Researcher: Which surface of this Bacteroidia DUF4468 domain-containing protein does the 86-residue minibinder cover?

Target: MTMKHSLLIGGFLLFLFSCATTNRIIEIEDSFKEIKGIKLAQNLKAYSSEQTESFGNRKYYDLKVNYLFQQFKKGQTILIAEFQITTPVGVGEPDSILFLNLDQEKIRLISTEYKYNGKLMTRKFVIPENLWVSIANSQKIMYRLYEGKEGVDVKLKASETAKVKEFFRQAIKRRDANLPPVPEGQKKW

Starting binder: QKIKDAIAEELLIAARAAAANGSGDKPRNLEMLERYRASPEDYPGEEHLKGFDEILNSDDDEDDENDPDATEEMRAAARARRARRR

The predicted pose of the binder on its target:
């Protein structure tokens, strides 16, 4: 077994997941589905909405939020926020509600699907286009995610907020670009 | 605490995205919409926003000032906000 490179390969993959791919806007492309776009992943701490500040001793949950702006070959665009939370098992409601607090403007979204693989619960929320500008202009952003009766809260730090705002600005710019532009270089003279 | 409800529009957008991707999960999205429409009061609403503004407006300036992922400009702004609050 020539495993002297397996530790290096494994370390490289872990490094990419922990350093290179979080809190950084990256381009994505899936040629099989003919999708282009951008992704932002943020590792966040979420706290139970019940009595989190009253007791001083708060449990937190590791929460990853993946923002995905996707542009399909036919010109359709979608922006998805995926909320991924590690749970011990058994807290999987088919329905989930996400409340956004954007500078005190409150918005309610319902989950469009979920996935559970035995350790990680993933909830997907489509972010409607009429909210993209509001999010891009927000100074303070908070989420409250409900899975059944259990709510968890995340308030974005200033650095996390700035990156989310930039992601939405880039999504707006990509949506507003001429999706089927006439290629200037195809006019041979 | 006024809530803007985006639930119906979100489900329409999700159904449109599923059609664009060729997904076969359209019936589940419709089931969620029908369940919500039948009993919207069964879902979390305004009563579930206890503490929502208080947490949004909480004093995070110490954490922001010490955030290693922030730029120095961001840390300085948090420092200035802390100084003003005193």
């Amino acid at each position: 077994m020539t495993m002297k490179h397996s530790l290096l390969i494994g370390g490289f993959l872990l490094f990419l997941f922990s350093c290179a791919t979080t809190n950084r806007i990256i381009e994505i492309e899936d040629s099989f589905k003919e999708i282009k776009g951008i992704k932002l992943a943020q590792n966040l701490k979420a706290y139970s909405s019940e009595q989190t500040e009253s007791f001083g001793n708060r449990k937190y949950y590791d929460l990853k939020v993946n923002y995905l702006f996707q542009q399909f070959k036919k010109g359709q665009t979608i922006l998805i926020a995926e909320f991924q939370i590690t749970t011990p098992v058994g807290v999987g409601e088919p329905d989930s509600i996400l409340f956004l607090n954007l500078d005190q403007e409150k918005i309610r979204l319902i989950s469009t699907e979920y996935k559970y693989n035995g350790k990680l619960m993933t909830r997907k929320f489509v972010i409607p286009e009429n909210l993209w500008v509001s999010i891009a202009n927000s100074q303070k952003i908070m989420y409250r995610l409900y899975e059944g009766k259990e709510g968890v809260d995340v308030k974005l730090k200033a650095s996390e907020t700035a990156k989310v705002k930039e992601f939405f600005r880039q999504a707006i710019k990509r949506r507003d670009a001429n999706l089927p532009p006439v290629p200037e270089g195809q006019k041979k003279w | 605490q006024k809530i803007k409800d985006a639930i119906a529009e979100e489900l329409l957008i999700a159904a449109r995205a599923a059609a664009a991707n060729g997904s076969g999960d359209k019936p589940r999205n419709l089931e969620m919409l029908e369940r919500y429409r039948a009993s919207p009061e069964d879902y979390p609403g305004e009563e579930h926003l206890k503490g929502f503004d208080e947490i949004l407006n909480s004093d995070d300036d110490e954490d922001d000032e010490n955030d290693p992922d922030a730029t120095e400009e961001m840390r300085a702004a948090a420092r200035a906000r802390r100084a003003r609050r005193r």

Modeller: It covers a broad face of beta strands, with hydrophobic side chains in the middle and charged ones around them, and reaches the neighbouring helices. The complexes are computer models, and every binding outcome is predicted from them, not measured.

Researcher: Does N21D bring about stronger binding than the starting design has?

Modeller: Yes, far stronger binding is predicted, and this variant becomes the running best. Asp21, in the binder's first helix, rests against target Phe72 just as asparagine does, so that contact doesn't explain the gain. Elsewhere, binder Arg28 gains a hydrogen bond to the backbone of target Thr112, which may contribute.

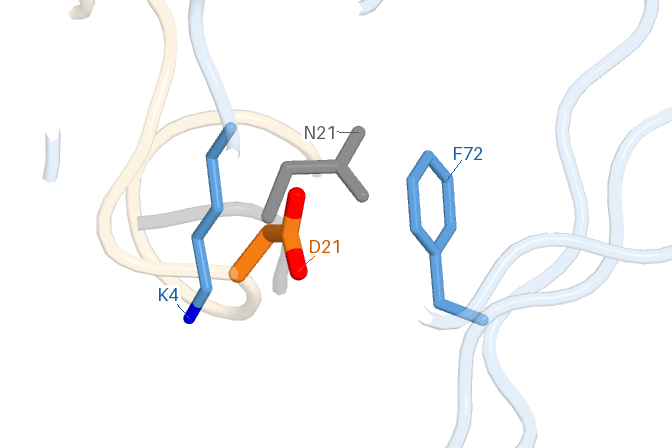
N21D near target Lys4 and Phe72, with the old binder laid onto the new pose, the old side chain gray, the new one orange and target residues blue. These views use one predicted model apiece and draw its polar contacts as dashes; the description keeps to bonds found in a majority of the models.

Researcher: Before I order E9M with S58R, does the pair hurt binding?

Modeller: Yes, predicted binding suffers. Methionine gives up binder Glu9's contact with target Pro128 and its hydrogen bond to Asn130. The new arginine keeps a backbone hydrogen bond to target Lys155 but sits near the target's own Arg58, where like charges may repel. Either change could be responsible.

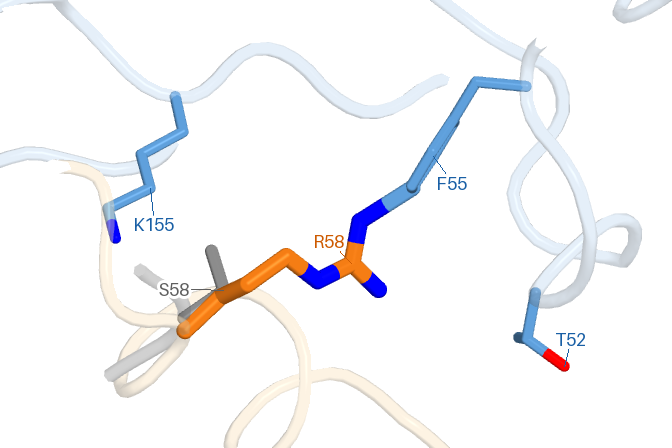
S58R with target Thr52, Phe55 and Lys155.

Researcher: Would the D5Q variant bind less well than the running best?

Modeller: Yes, far less well, by prediction. Asp5, in the binder's opening loop, forms a salt bridge with target Arg108. Neutral glutamine offers only a hydrogen bond, which suggests that the charge matters.

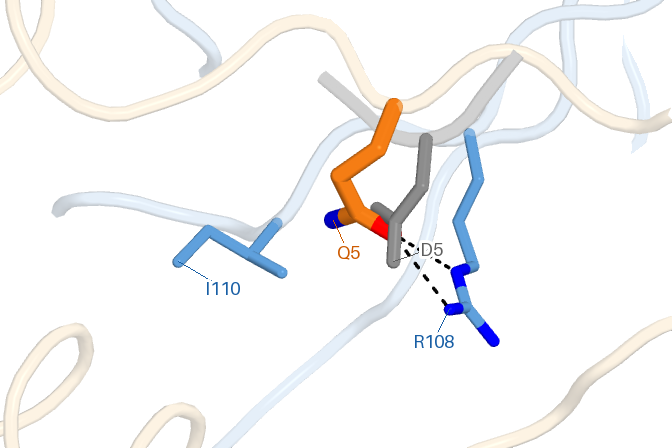
D5Q with target Arg108 and Ile110.

Researcher: Gain, loss or no change from E10Q?

Modeller: Essentially no predicted change, so Glu10 stays. From the first helix, both side chains hydrogen-bond to the target backbone at Ile110 and Val126, a job that apparently needs no charge.

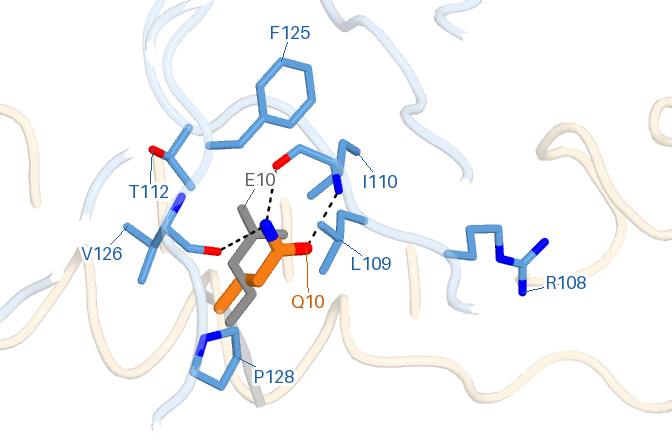
E10Q with target Leu109, Ile110, Thr112, Val126 and Pro128.

Researcher: In what direction, if any, would P44A move binding?

Modeller: Downward, in the prediction. Alanine keeps this binder loop's contacts with target Ile97, Phe99 and Tyr146, and its backbone hydrogen bond to Arg108. Those contacts don't explain the loss; proline's rigid ring may help shape the loop.

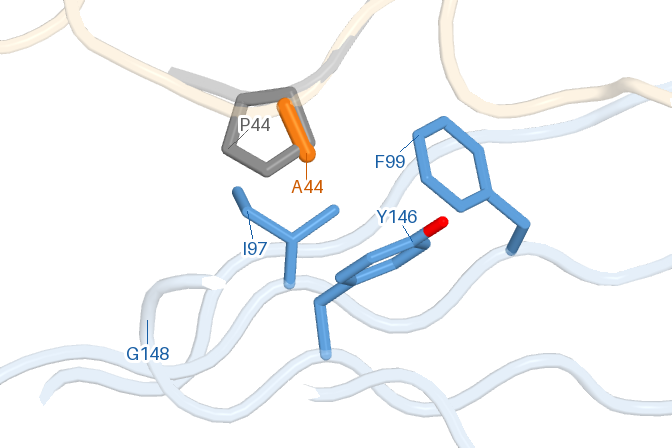
P44A with target Ile97, Phe99 and Tyr146.

Researcher: Do R35Y and F52L together give stronger binding than the running best?

Modeller: No, computed binding weakens greatly. Tyrosine loses binder Arg35's salt bridge to target Asp95. In the third helix, the smaller leucine still touches target Asn101, Met142 and Arg144, but no longer reaches Phe99, Leu100, Lys106 or Tyr143. The two effects can't be separated.

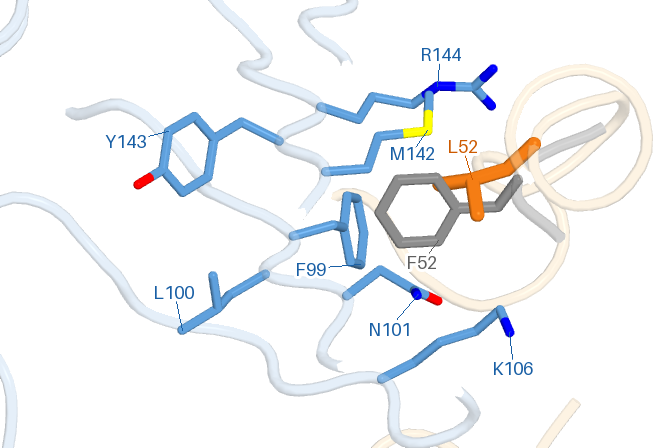
F52L with target Phe99, Asn101, Lys106, Met142 and Arg144.

Researcher: Before R35H with I55Y goes on the order sheet, does it hurt binding?

Modeller: Yes, binding is expected to suffer. Binder His35 only grazes target Asp95, while Tyr55 keeps isoleucine's contact with target Met142 and adds Asp153. Both replacements of Arg35 remove its salt bridge, a plausible cause, though neither comes alone.

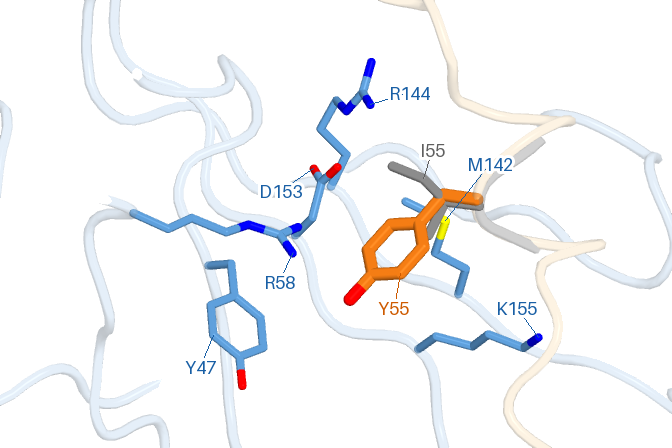
I55Y with target Met142, Arg144, Asp153 and Lys155.

Researcher: Would a variant with I13M and L56A bind less well?

Modeller: Yes, less well in the model. Binder Ile13 lies against target Val126 and Pro128, whereas methionine finds no stable partner. Shortening binder Leu56 loses target Asp103, Gln104, Lys140 and Ile141. Reduced packing at either site could account for it.

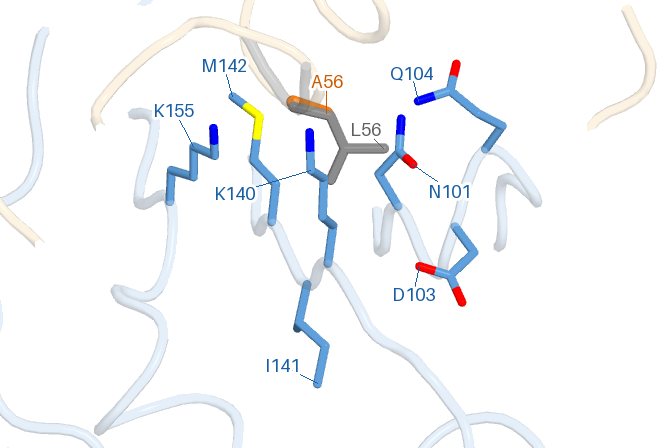
L56A with target Asn101, Asp103, Gln104, Lys140, Ile141 and Met142.

Researcher: Gain, loss or no change from Y43E with D60E?

Modeller: A large predicted loss. In the running best, Tyr43 covers target Ile97 and Ile110, and Asp60 pairs with target Lys155. The variant can't be placed reliably on the target, so its contacts are unknown. A charge beside those isoleucines could be costly, but that is conjecture.

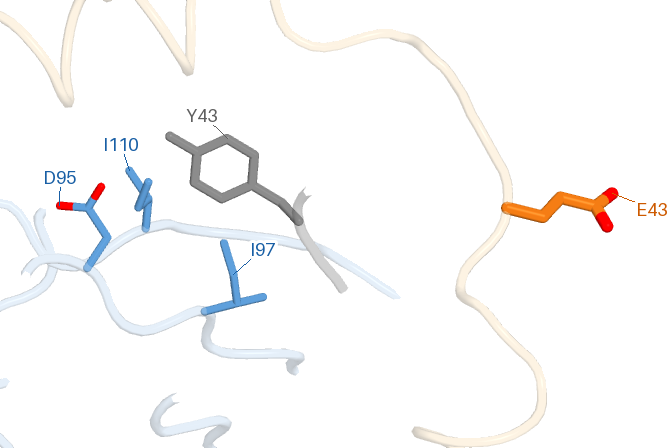
Y43E with target Asp95, Ile97 and Ile110, the variant laid onto the earlier design's pose.

Researcher: Which way, if any, would P44M move binding?

Modeller: Sharply downward, by prediction. Methionine keeps proline's target partners, as alanine does, while binder Ile7 and Glu10 lose contact with target Leu109. Since both a small and a long replacement fare worse, proline's backbone constraint seems the likelier asset.

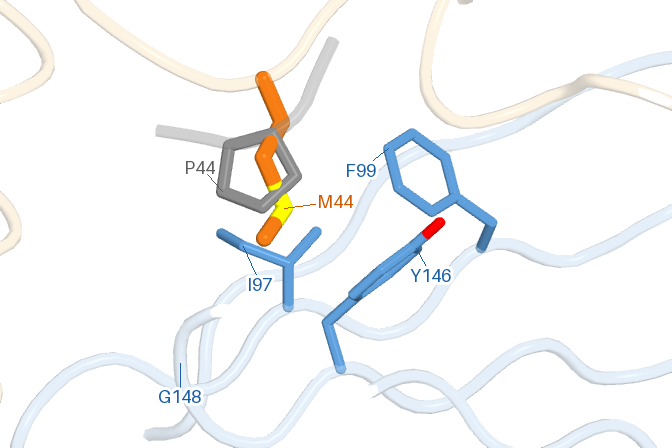
P44M with target Ile97, Phe99 and Tyr146.

Researcher: Does L11N with D21K bring about stronger binding?

Modeller: No, modelled binding is far weaker. Binder residue 11 trades a hydrophobic contact with target Ile110 for contacts with Thr112 and Val126, and binder Lys21 loses touch with target Phe72. A preference for negative charge at position 21 would fit N21D too, but L11N may share the blame.

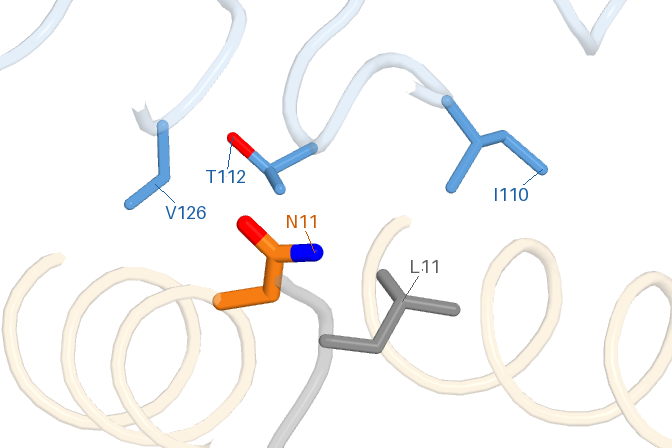
L11N with target Ile110, Thr112 and Val126.

Researcher: Before I put E9D on the order sheet, does it hurt binding?

Modeller: Yes, predicted binding suffers. Aspartate keeps the charge but is one carbon shorter, and it loses both target Pro128 and Asn130. Charge alone seems insufficient here.

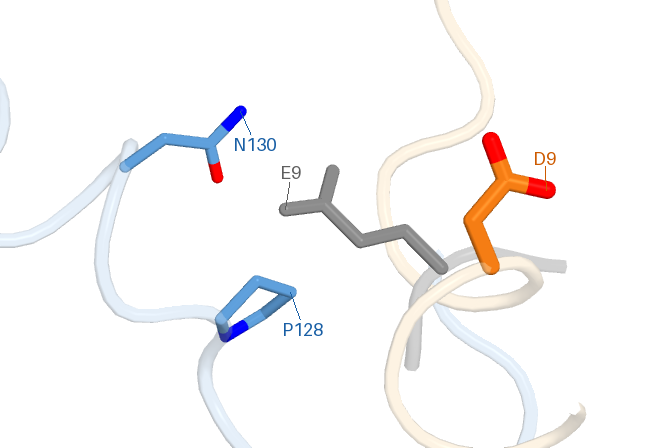
E9D with target Pro128 and Asn130.

Researcher: Would A6Y with G51Y bind less well than the running best?

Modeller: Yes, it is predicted to bind far less well. Binder Ala6 pairs backbone to backbone with target Arg108. Tyrosine loses that hydrogen bond despite reaching target Ile107, Leu109, Pro128, Asn130 and Leu131, so its bulk may displace the loop. Binder residue 51 only brushes the target either way, though losing glycine's flexibility could also matter.

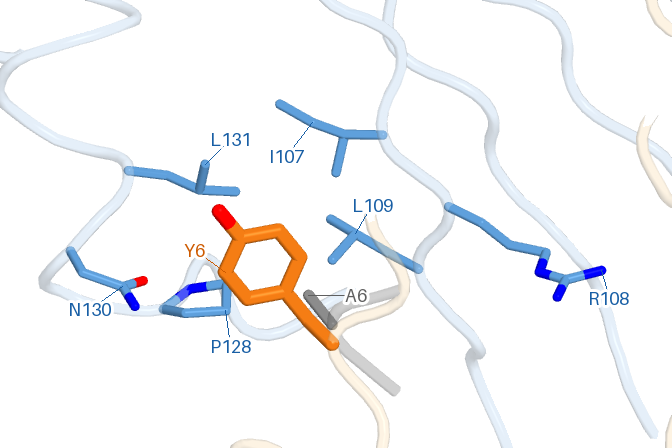
A6Y with target Ile107, Arg108, Leu109, Pro128, Asn130 and Leu131.

Researcher: Gain, loss or no change from E9T?

Modeller: No appreciable change is predicted, so Glu9 stays. Threonine drops the hydrogen bond to target Asn130 but still touches Pro128. Methionine and aspartate lose both, which suggests that Pro128 is the more useful partner.

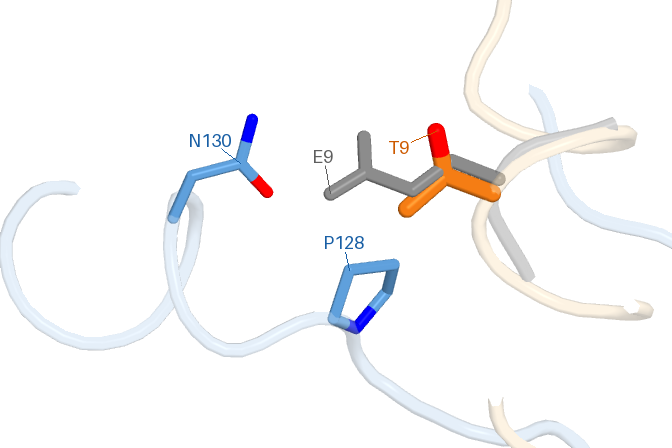
E9T with target Pro128 and Asn130.

Researcher: In what direction, if any, would D67S move binding?

Modeller: Far downward, in the model. Asp67, in a binder loop, forms a salt bridge with target Lys157 and a hydrogen bond with Ser159. Short, neutral serine holds neither, which may loosen this end of the interface, though distant contacts shift too.

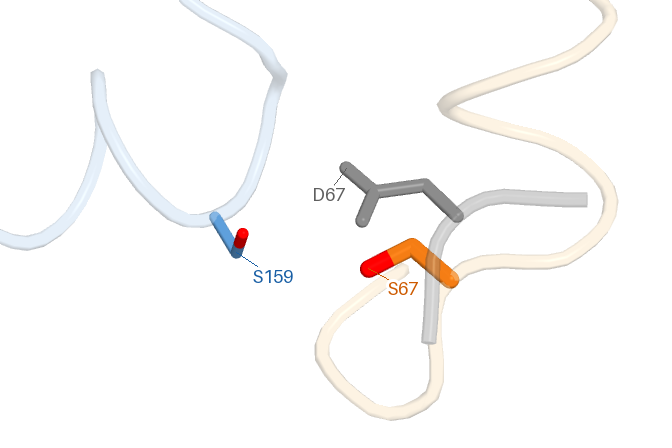
D67S with target Ser159, the old binder laid onto the new pose.

Researcher: Do N29Y and F52M bring about stronger binding than the running best?

Modeller: Yes, stronger binding is predicted, and both join N21D in the running best. In the second helix, Tyr29 settles against target Thr112, which asparagine hardly reaches. Binder Met52 has fewer partners than phenylalanine but keeps target Asn101, Met142, Arg144 and, unlike leucine, Phe99. Neither change can be credited alone.

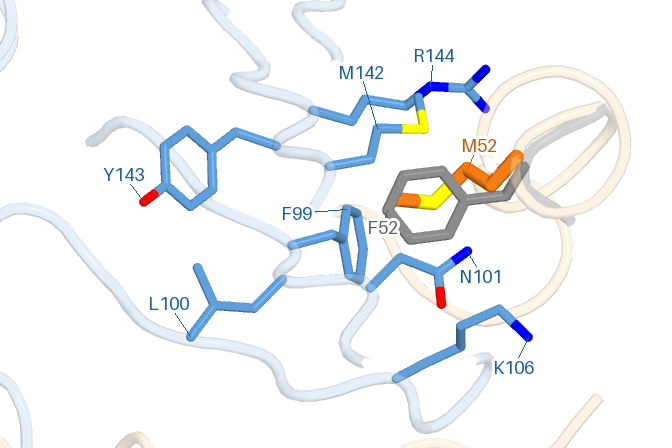
F52M with target Phe99, Asn101, Lys106, Met142 and Arg144.

Researcher: Before I order H48N with L56M, does the pair hurt binding?

Modeller: No, it is predicted to be essentially neutral, and it isn't kept. Binder Asn48 preserves histidine's contacts with target Phe99, Arg144 and Tyr146. Binder Met56 retains most of leucine's partners, including target Asp103 and Lys140, which alanine loses, so a long hydrophobic side chain may suffice.

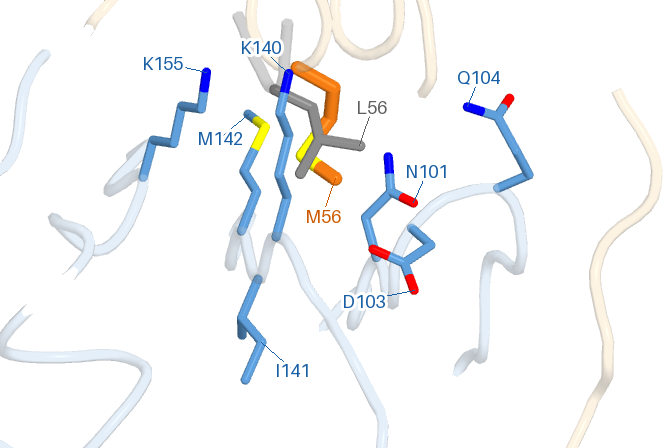
L56M with target Asn101, Asp103, Lys140, Met142 and Lys155.

Researcher: Would the variant with K4E and E62W bind less well?

Modeller: No, about as well by prediction, so the running best stands. Binder Glu4 loses lysine's salt bridge to target Glu105 but keeps the backbone hydrogen bonds to Lys106 and Arg108, which may matter more. Binder residue 62 makes no lasting target contact in either form.

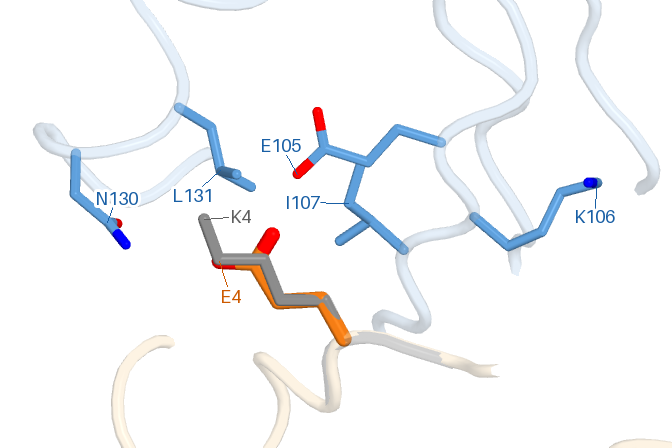
K4E with target Glu105, Lys106 and Ile107.

Researcher: Which design is best overall?

Modeller: The one carrying N21D, N29Y and F52M, whose predicted binding is far better than the starting design's.

Its sequence: QKIKDAIAEELLIAARAAAADGSGDKPRYLEMLERYRASPEDYPGEEHLKGMDEILNSDDDEDDENDPDATEEMRAAARARRARRR

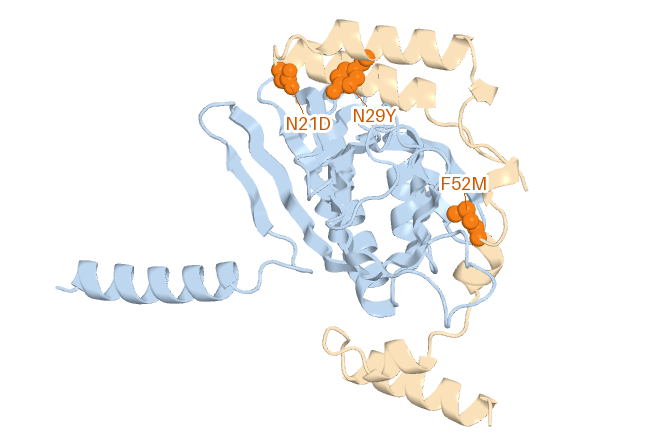
The whole final complex, with the target pale blue, the binder pale orange and the side chains changed by N21D, N29Y and F52M as orange spheres.

Researcher: What does this target want from a binder?

Modeller: The predictions favor aspartate at binder position 21, near target Phe72, the only gain traced to a single change. They also favor acidic side chains at binder positions 5 and 67, facing target Arg108 and the Lys157 and Ser159 region, and proline at 44 over target Ile97, Phe99 and Tyr146. Binder position 9 seems to need a side chain that touches target Pro128, while 10 accepts glutamate or glutamine for bonding to the target backbone.

Less certainly, because the evidence comes from paired changes, they favor binder Tyr29 together with Met52, Arg35 opposite target Asp95, and hydrophobic packing from binder Ile13, Tyr43 and leucine or methionine at 56. The opening loop's backbone pairing with target Lys106 and Arg108 also looks worth keeping.

They argue against neutralizing binder Asp5 or Asp67, replacing Pro44 or shortening Glu9 to aspartate, and possibly against lysine at 21, bulk at 6 and positive charge beside target Arg58.